# Substitutions in a minibinder against a CpXC domain-containing protein

The starting design is a 75-residue minibinder that lays helices and a long loop across a CpXC domain-containing protein from Galactobacillus timonensis.

Starting binder: MRRALRDFRENLLEILAEAARRGSKVFDLETGEIVIEDTEKVRERAGTNSPYRRMLQQIERNPDFWRAYLARLRR

Target: MEKVRNFEFVCPHCRKRGTMDEYPVIDVQQSPDLKERILDGSLFSYTCRFCGYTTLVAYDCLYVDEAAHLLIHLVEHGDDGTAGKEENRYSGFQLRRVRDPNELMEKILIFDAGLDDRAVELQKHLLIDQIHQQKPDLQIHALYFSPEDDGYQFAVLSDQGFEGSIPMERNLYKQICTQVLPELNDPVGNYPFINQGWAQLVFDGMDQVKE

Predicted complex (target, then binder):
Amino acid sequence: MEKVRNFEFVCPHCRKRGTMDEYPVIDVQQSPDLKERILDGSLFSYTCRFCGYTTLVAYDCLYVDEAAHLLIHLVEHGDDGTAGKEENRYSGFQLRRVRDPNELMEKILIFDAGLDDRAVELQKHLLIDQIHQQKPDLQIHALYFSPEDDGYQFAVLSDQGFEGSIPMERNLYKQICTQVLPELNDPVGNYPFINQGWAQLVFDGMDQVKE
Amino acid sequence: MRRALRDFRENLLEILAEAARRGSKVFDLETGEIVIEDTEKVRERAGTNSPYRRMLQQIERNPDFWRAYLARLRR
């Protein structure tokens, strides 16, 4: 298990040098504080101490929650499938890949809520498609699952920032779980991407659906 | 095999309308449209530990952070 790695980082705004700690493995049971830093957005944020500029610094890491039987691999660059070479000790674990820290945070929130992220992604896809038909001037880039005190929501992000939220409809989620998920093939590879690209393939009837 | 997916795609608005009849705010029965609750109303009701409140605060404090993030999503 790799411990923290320290890197020199040049601020893209003022060009002064600083450092950033990177964590190639985040073990939830041994370091629950690192999980909290994922969820509050600070673990992958760099703030320049000279000019205050803040930026996202994504890097490859493995999120390990052994108690939940969950592994999430953040893969910033390319995906040649090598992330799928994991040890047999994680047999039976739920495996996922994500491309950025906000996707990592969202997957953690979804799995902590006891939800199936495939059903969440499929509901998002249905909503995004319908919103684009009803509101063609609104360019939605993402919906993010957000557990709130009054229920599950999707935060709506556009090219202008946050637009607001949409409730995650519970009955639609359950119907997807009971009527759609059983018809899907197991995800391909050890660390599948369950994202909007995957959801599009499901709705296009490509290799994600049983024949 | 694709029947369940086709059914959801074809019937989404009716499913949302039924949810709205049961009290969901996802859908406006009068306009037939999905409802996005605006940011200020969400801010007013979001709790102190809300992930939405945390992300909104980051946008407000660090607009360059979110501009870079949104640029990555467009690819």

In the binder's first helix, Leu5 and Phe8 cover a largely nonpolar target surface including Leu172, Val180 and Phe203. The long loop sets Ile34 and Ile36 beside target Ile166, while the third and fourth helices reach target Phe162, Tyr144 and Leu56.

All structures here are predicted, and the binding outcomes are computed from them rather than measured. Each mutant alters the binder and is compared with the running best, initially the starting design.

## Leu5→Met/Ile34→Arg

What's the verdict on Leu5→Met/Ile34→Arg? Unfavourable, with far weaker predicted binding. The mutant cannot be placed reliably. Binder Ile34 normally nestles among target Leu127, Ile131 and Ile166, where a charge probably fits poorly, although replacing Leu5 may also matter.

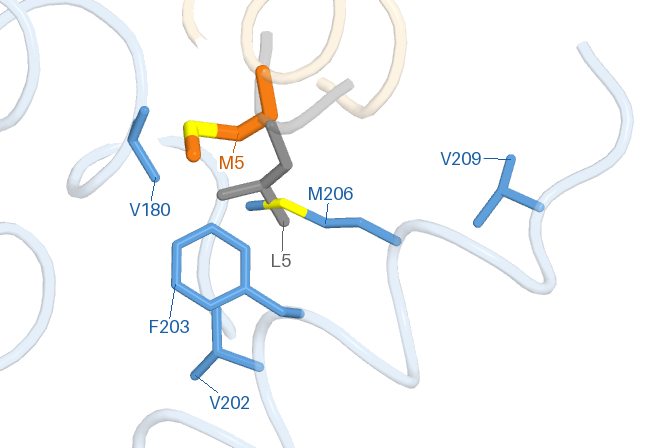
Leu5→Met beside target Val180, Val202 and Phe203, with the old side chain gray, the new one orange and target residues blue. Here and below, any dashes link polar atoms that lie close in one sampled model; the discussion ignores those that don't recur across predictions.

## Lys25→Ala/Ile36→Glu

What is the expected affinity change for Lys25→Ala/Ile36→Glu? A large decrease. No dependable binding arrangement emerges. Binder Lys25 only grazes target Pro167, whereas Ile36 lies against target Val156 and Ile166, so a carboxylate on that nonpolar patch is the likelier problem.

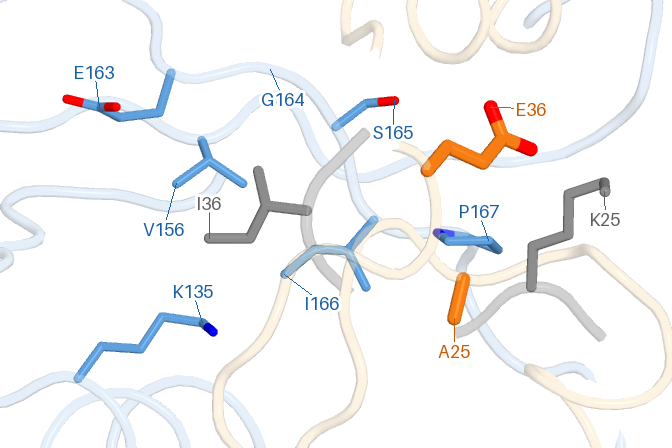
Ile36→Glu and Lys25→Ala, overlaid on the earlier pose, with target Val156, Ile166 and Pro167.

## Ala19→Val/Arg72→Gln

What does Ala19→Val/Arg72→Gln do to binding? It greatly weakens predicted binding. Binder residue 19 still meets target Glu169, and residue 72 remains peripheral. Binder Ile15 and Leu73 lose target Leu172 and His141, respectively, but the contacts hardly explain so large a drop.

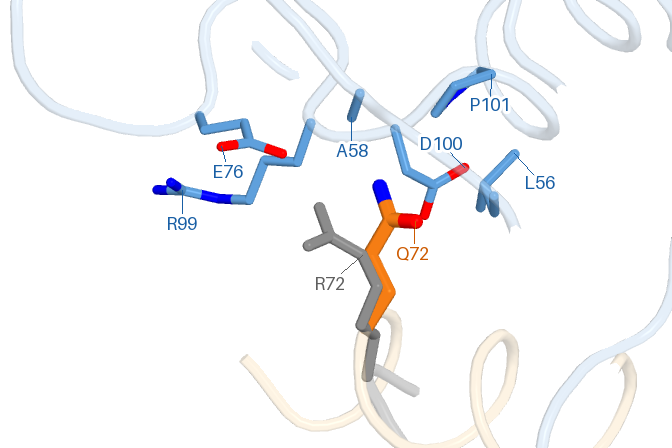
Arg72→Gln near target Leu56, Glu76 and Asp100.

## Thr39→Lys/Leu73→Trp

What's the verdict on Thr39→Lys/Leu73→Trp? Neutral, with predicted binding about the same. The larger Trp73 keeps target His141 and also reaches Glu103. Lys39 hydrogen-bonds to the backbone of target Glu163 but no longer to that of Phe162, so gains and losses may cancel.

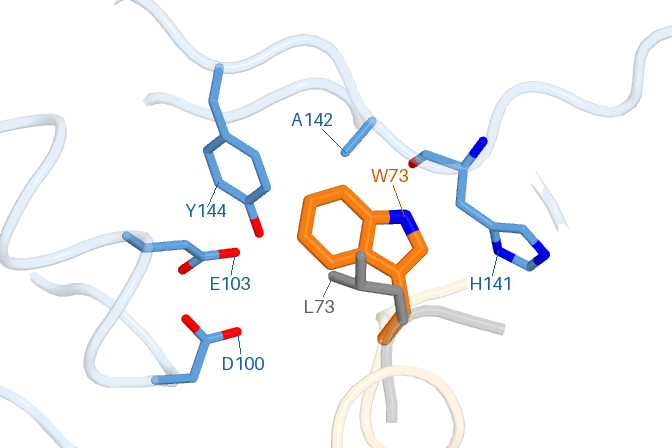
Leu73→Trp with target Glu103 and His141.

## Glu33→Asn/Phe65→Met

What is the expected affinity change for Glu33→Asn/Phe65→Met? None to speak of. Uncharged Asn33 gives up a salt bridge to target Lys135, suggesting that this pairing is dispensable. Met65 rests on target Thr54 and Thr55, while binder Tyr69 takes over its contact with target Leu56.

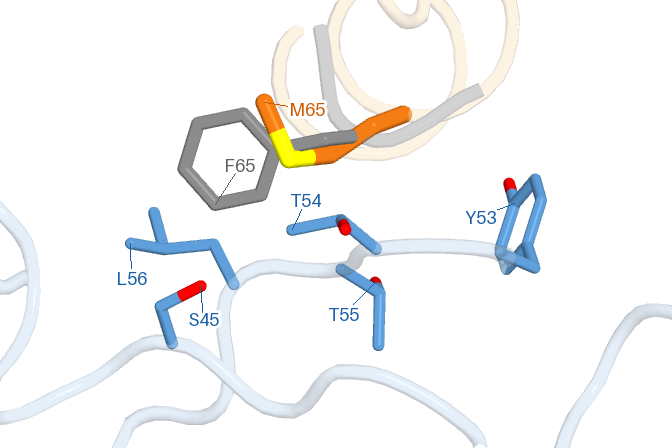
Phe65→Met with target Thr54, Thr55 and Leu56.

## Glu37→Leu/Pro51→Gln

What does Glu37→Leu/Pro51→Gln do to binding? It sharply weakens modelled binding. The binder's placement becomes uncertain. In the running best, Glu37 pairs through its backbone with target Ser165, and Pro51 sits against target Leu109 and Pro147. Losing the rigid, nonpolar proline is a plausible cause, though neither substitution is tested alone.

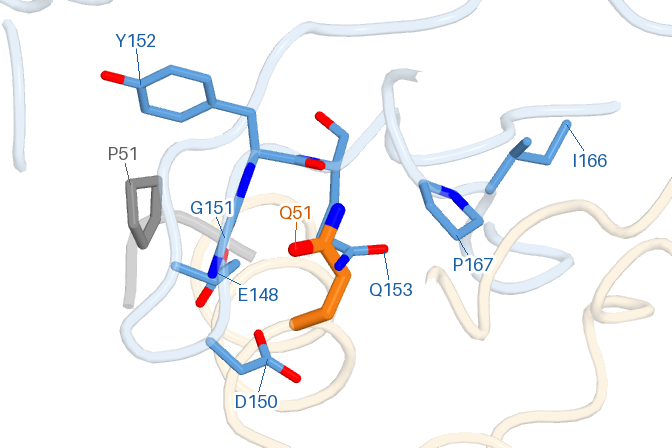
Pro51→Gln, overlaid on the earlier pose, with target Glu148, Asp150 and Gln153.

## Arg9→Ile/Val42→Leu

What's the verdict on Arg9→Ile/Val42→Leu? Unfavourable, with weaker predicted binding. Ile9 retains target Phe203, and Leu42 only brushes the target. Binder Leu12, Val26 and Thr39 each lose an interaction, which suggests an indirect disturbance.

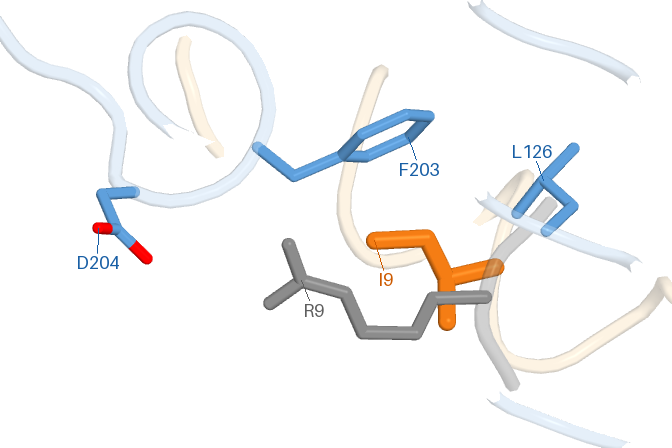
Arg9→Ile with target Leu126, Phe203 and Asp204.

## Gly32→Arg/Val42→Ser

What is the expected affinity change for Gly32→Arg/Val42→Ser? Essentially none. The small, polar Ser42 gains a hydrogen bond to target Ser165, while Arg32 loses glycine's backbone bond to target Gln134. One may offset the other.

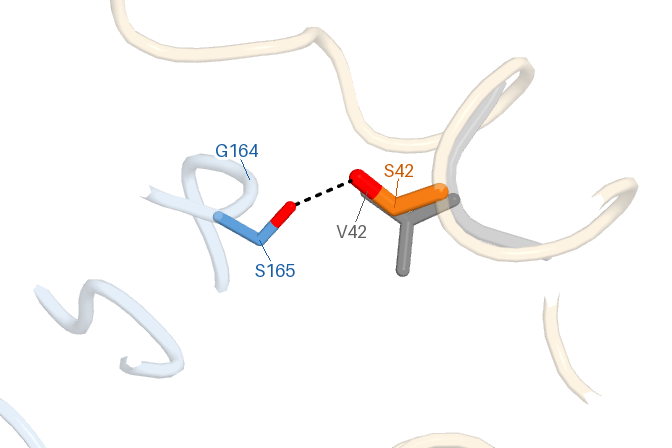
Val42→Ser with target Gly164 and Ser165.

## Arg22→Lys/Asn62→His

What does Arg22→Lys/Asn62→His do to binding? Nothing notable; predicted binding holds steady. Lys22 loses only a glancing contact with target Asn171, and His62 touches target Thr54 as asparagine does. The starting design remains the running best.

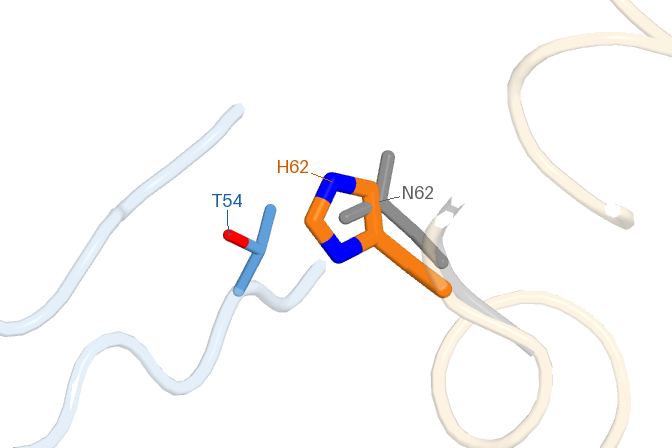
Asn62→His beside target Thr54.

## Leu12→Ile/Gly32→Arg

What's the verdict on Leu12→Ile/Gly32→Arg? Favourable: predicted binding improves, and this mutant becomes the running best. Ile12 keeps target Leu126 and Gln130, and Arg32 here preserves the backbone bond to target Gln134. Elsewhere, binder Leu16 meets target Leu127, and binder Arg54 forms a salt bridge with target Glu36. Subtle repacking may help, but neither substitution can claim the gain alone.

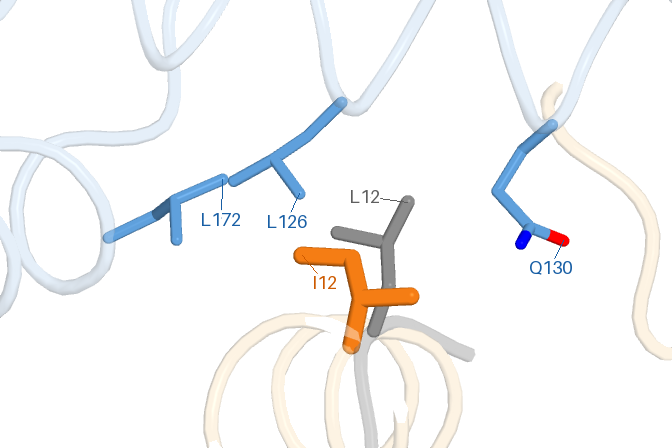
Leu12→Ile with target Leu126, Gln130 and Leu172.

## Ala46→Phe/Tyr52→Trp

What is the expected affinity change for Ala46→Phe/Tyr52→Trp? An increase, so both substitutions join the running best. The binder shifts, and Trp52 settles among target Asn102, Met105, Leu109 and Tyr144, hydrogen-bonding to the backbone of target Phe145. Where alanine has no lasting contact, Phe46 covers target Ala155 and Phe162, formerly partners of binder Tyr52. Together, the aromatic side chains probably bury more nonpolar surface.

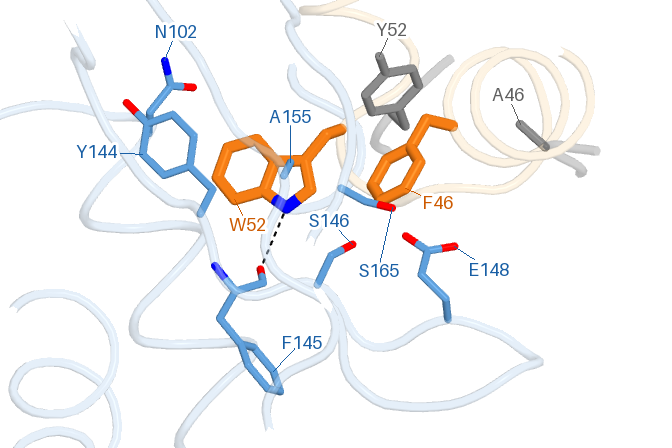
Tyr52→Trp and Ala46→Phe, with the old binder overlaid on the new pose, near target Asn102, Tyr144, Phe145 and Ala155.

## Val35→Ala/Glu37→Asp

What does Val35→Ala/Glu37→Asp do to binding? It weakens predicted binding. Ala35 stays marginal and Asp37 keeps the backbone bond to target Ser165, but binder Ile34 and Ile36 lose target Leu127 and Glu163, respectively. Both new residues favour extended backbones less than those they replace, which may loosen the loop.

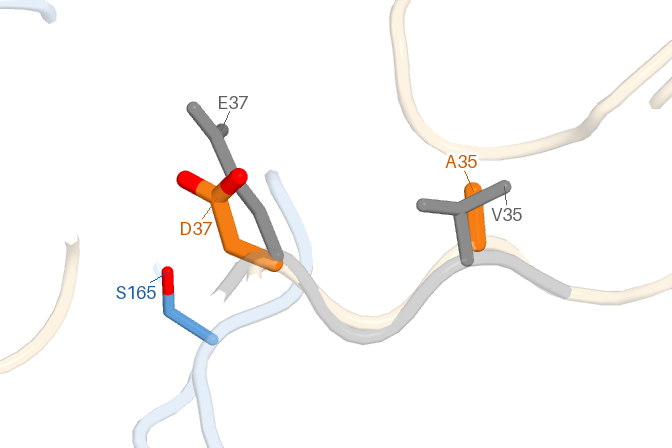
Glu37→Asp and Val35→Ala beside target Ser165.

## Met1→Asn/Glu37→Ala

What's the verdict on Met1→Asn/Glu37→Ala? Neutral, with computed binding essentially unchanged. Asn1 trades methionine's contacts with target Glu183 and Val209 for a backbone hydrogen bond to Glu183. Ala37 still pairs with target Ser165, an interaction that needs no glutamate side chain.

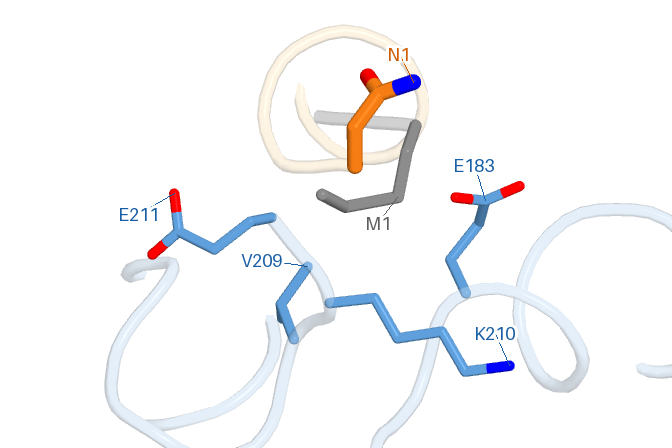
Met1→Asn with target Glu183 and Val209.

## Leu5→Ile/Lys25→Tyr

What is the expected affinity change for Leu5→Ile/Lys25→Tyr? None to speak of. Ile5 keeps leucine's nonpolar partners and adds target Val209. Tyr25 lies against target Pro167 and Glu169, hydrogen-bonding to the proline's backbone. Extra contacts do not guarantee better predicted binding.

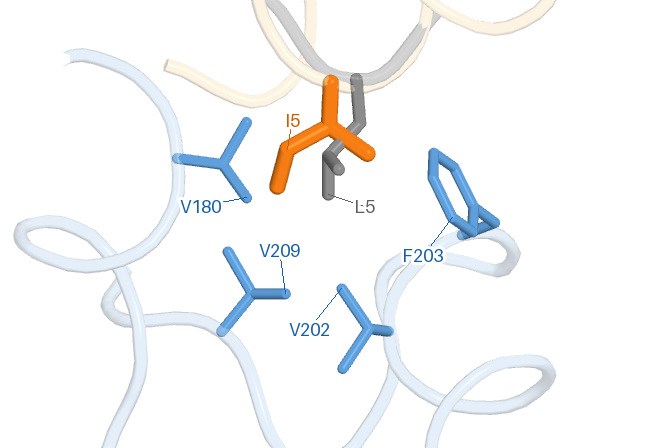
Leu5→Ile with target Val180, Val202, Phe203 and Val209.

## Ile12→Thr/Arg72→Lys

What does Ile12→Thr/Arg72→Lys do to binding? Little; modelled binding holds steady. The smaller Thr12 retains target Leu126 but loses Gln130 and Leu172, while Lys72 preserves arginine's bond to the backbone of target Leu56. A new salt bridge from binder Arg9 to target Asp129 may compensate.

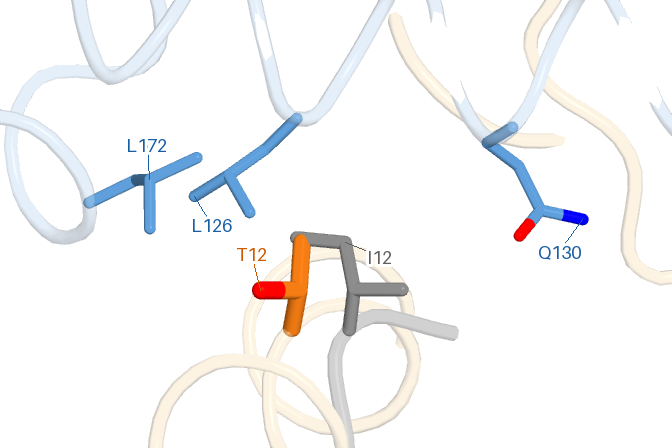
Ile12→Thr with target Leu126, Gln130 and Leu172.

## Ile34→Glu/Arg72→Ile

What's the verdict on Ile34→Glu/Arg72→Ile? Unfavourable, with much weaker predicted binding. No trustworthy complex emerges. Ile72 cannot make arginine's side-chain bond to target Leu56, and Glu34 would bring charge to target Leu127, Ile131 and Ile166. Both charges at binder position 34 now accompany large losses, suggesting that it needs to be nonpolar.

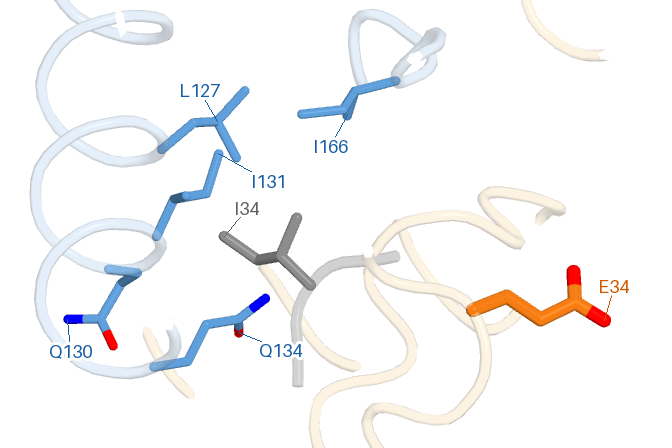
Ile34→Glu, overlaid on the earlier pose, with target Leu127, Ile131 and Ile166.

## Glu37→Arg/Leu70→Glu

What is the expected affinity change for Glu37→Arg/Leu70→Glu? A large decrease. The binder moves, and Glu70 loses leucine's contacts with target His141 and Asp159, perhaps repelled by the aspartate. Arg37 keeps the backbone bond to target Ser165, though its reversed charge could also contribute.

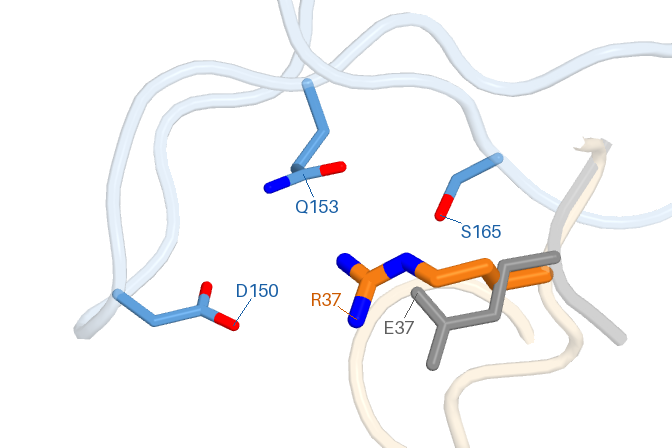
Glu37→Arg with target Asp150, Gln153 and Ser165.

## What this target wants from a binder

The overall best design carries Leu12→Ile/Gly32→Arg/Ala46→Phe/Tyr52→Trp. It is predicted to bind far better than the starting design, with a confidently modelled interface.

Final binder: MRRALRDFRENILEILAEAARRGSKVFDLETREIVIEDTEKVRERFGTNSPWRRMLQQIERNPDFWRAYLARLRR

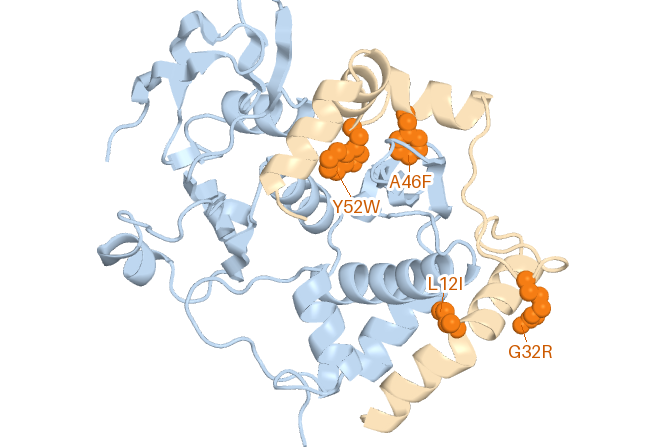
The whole final complex, with the target pale blue, the binder pale orange and side chains that differ from the start as orange spheres.

The predictions favour nonpolar side chains at binder positions 34 and 36, against target Ile131 and Ile166, next to a backbone pairing between binder residue 37 and target Ser165. They also favour the aromatic pair Phe46 and Trp52, covering the target surfaces around Phe162 and Tyr144, respectively.

On the binder's first helix, Leu5 and Phe8 supply hydrophobic contacts around target Val180. Position 5 also accepts isoleucine, and position 12 accepts leucine, isoleucine or threonine. Binder Pro51 and Leu70 appear worth keeping, as does arginine or lysine at 72, whereas positions 1, 22, 33 and 62 tolerate the polar replacements tried.

The predictions argue against charge at binder positions 34, 36 and 70. Position 37 calls for care, since alanine is tolerated but leucine, aspartate and arginine each appear in mutants with weaker predicted binding. Because every mutant pairs two substitutions, these preferences for individual positions remain inferences.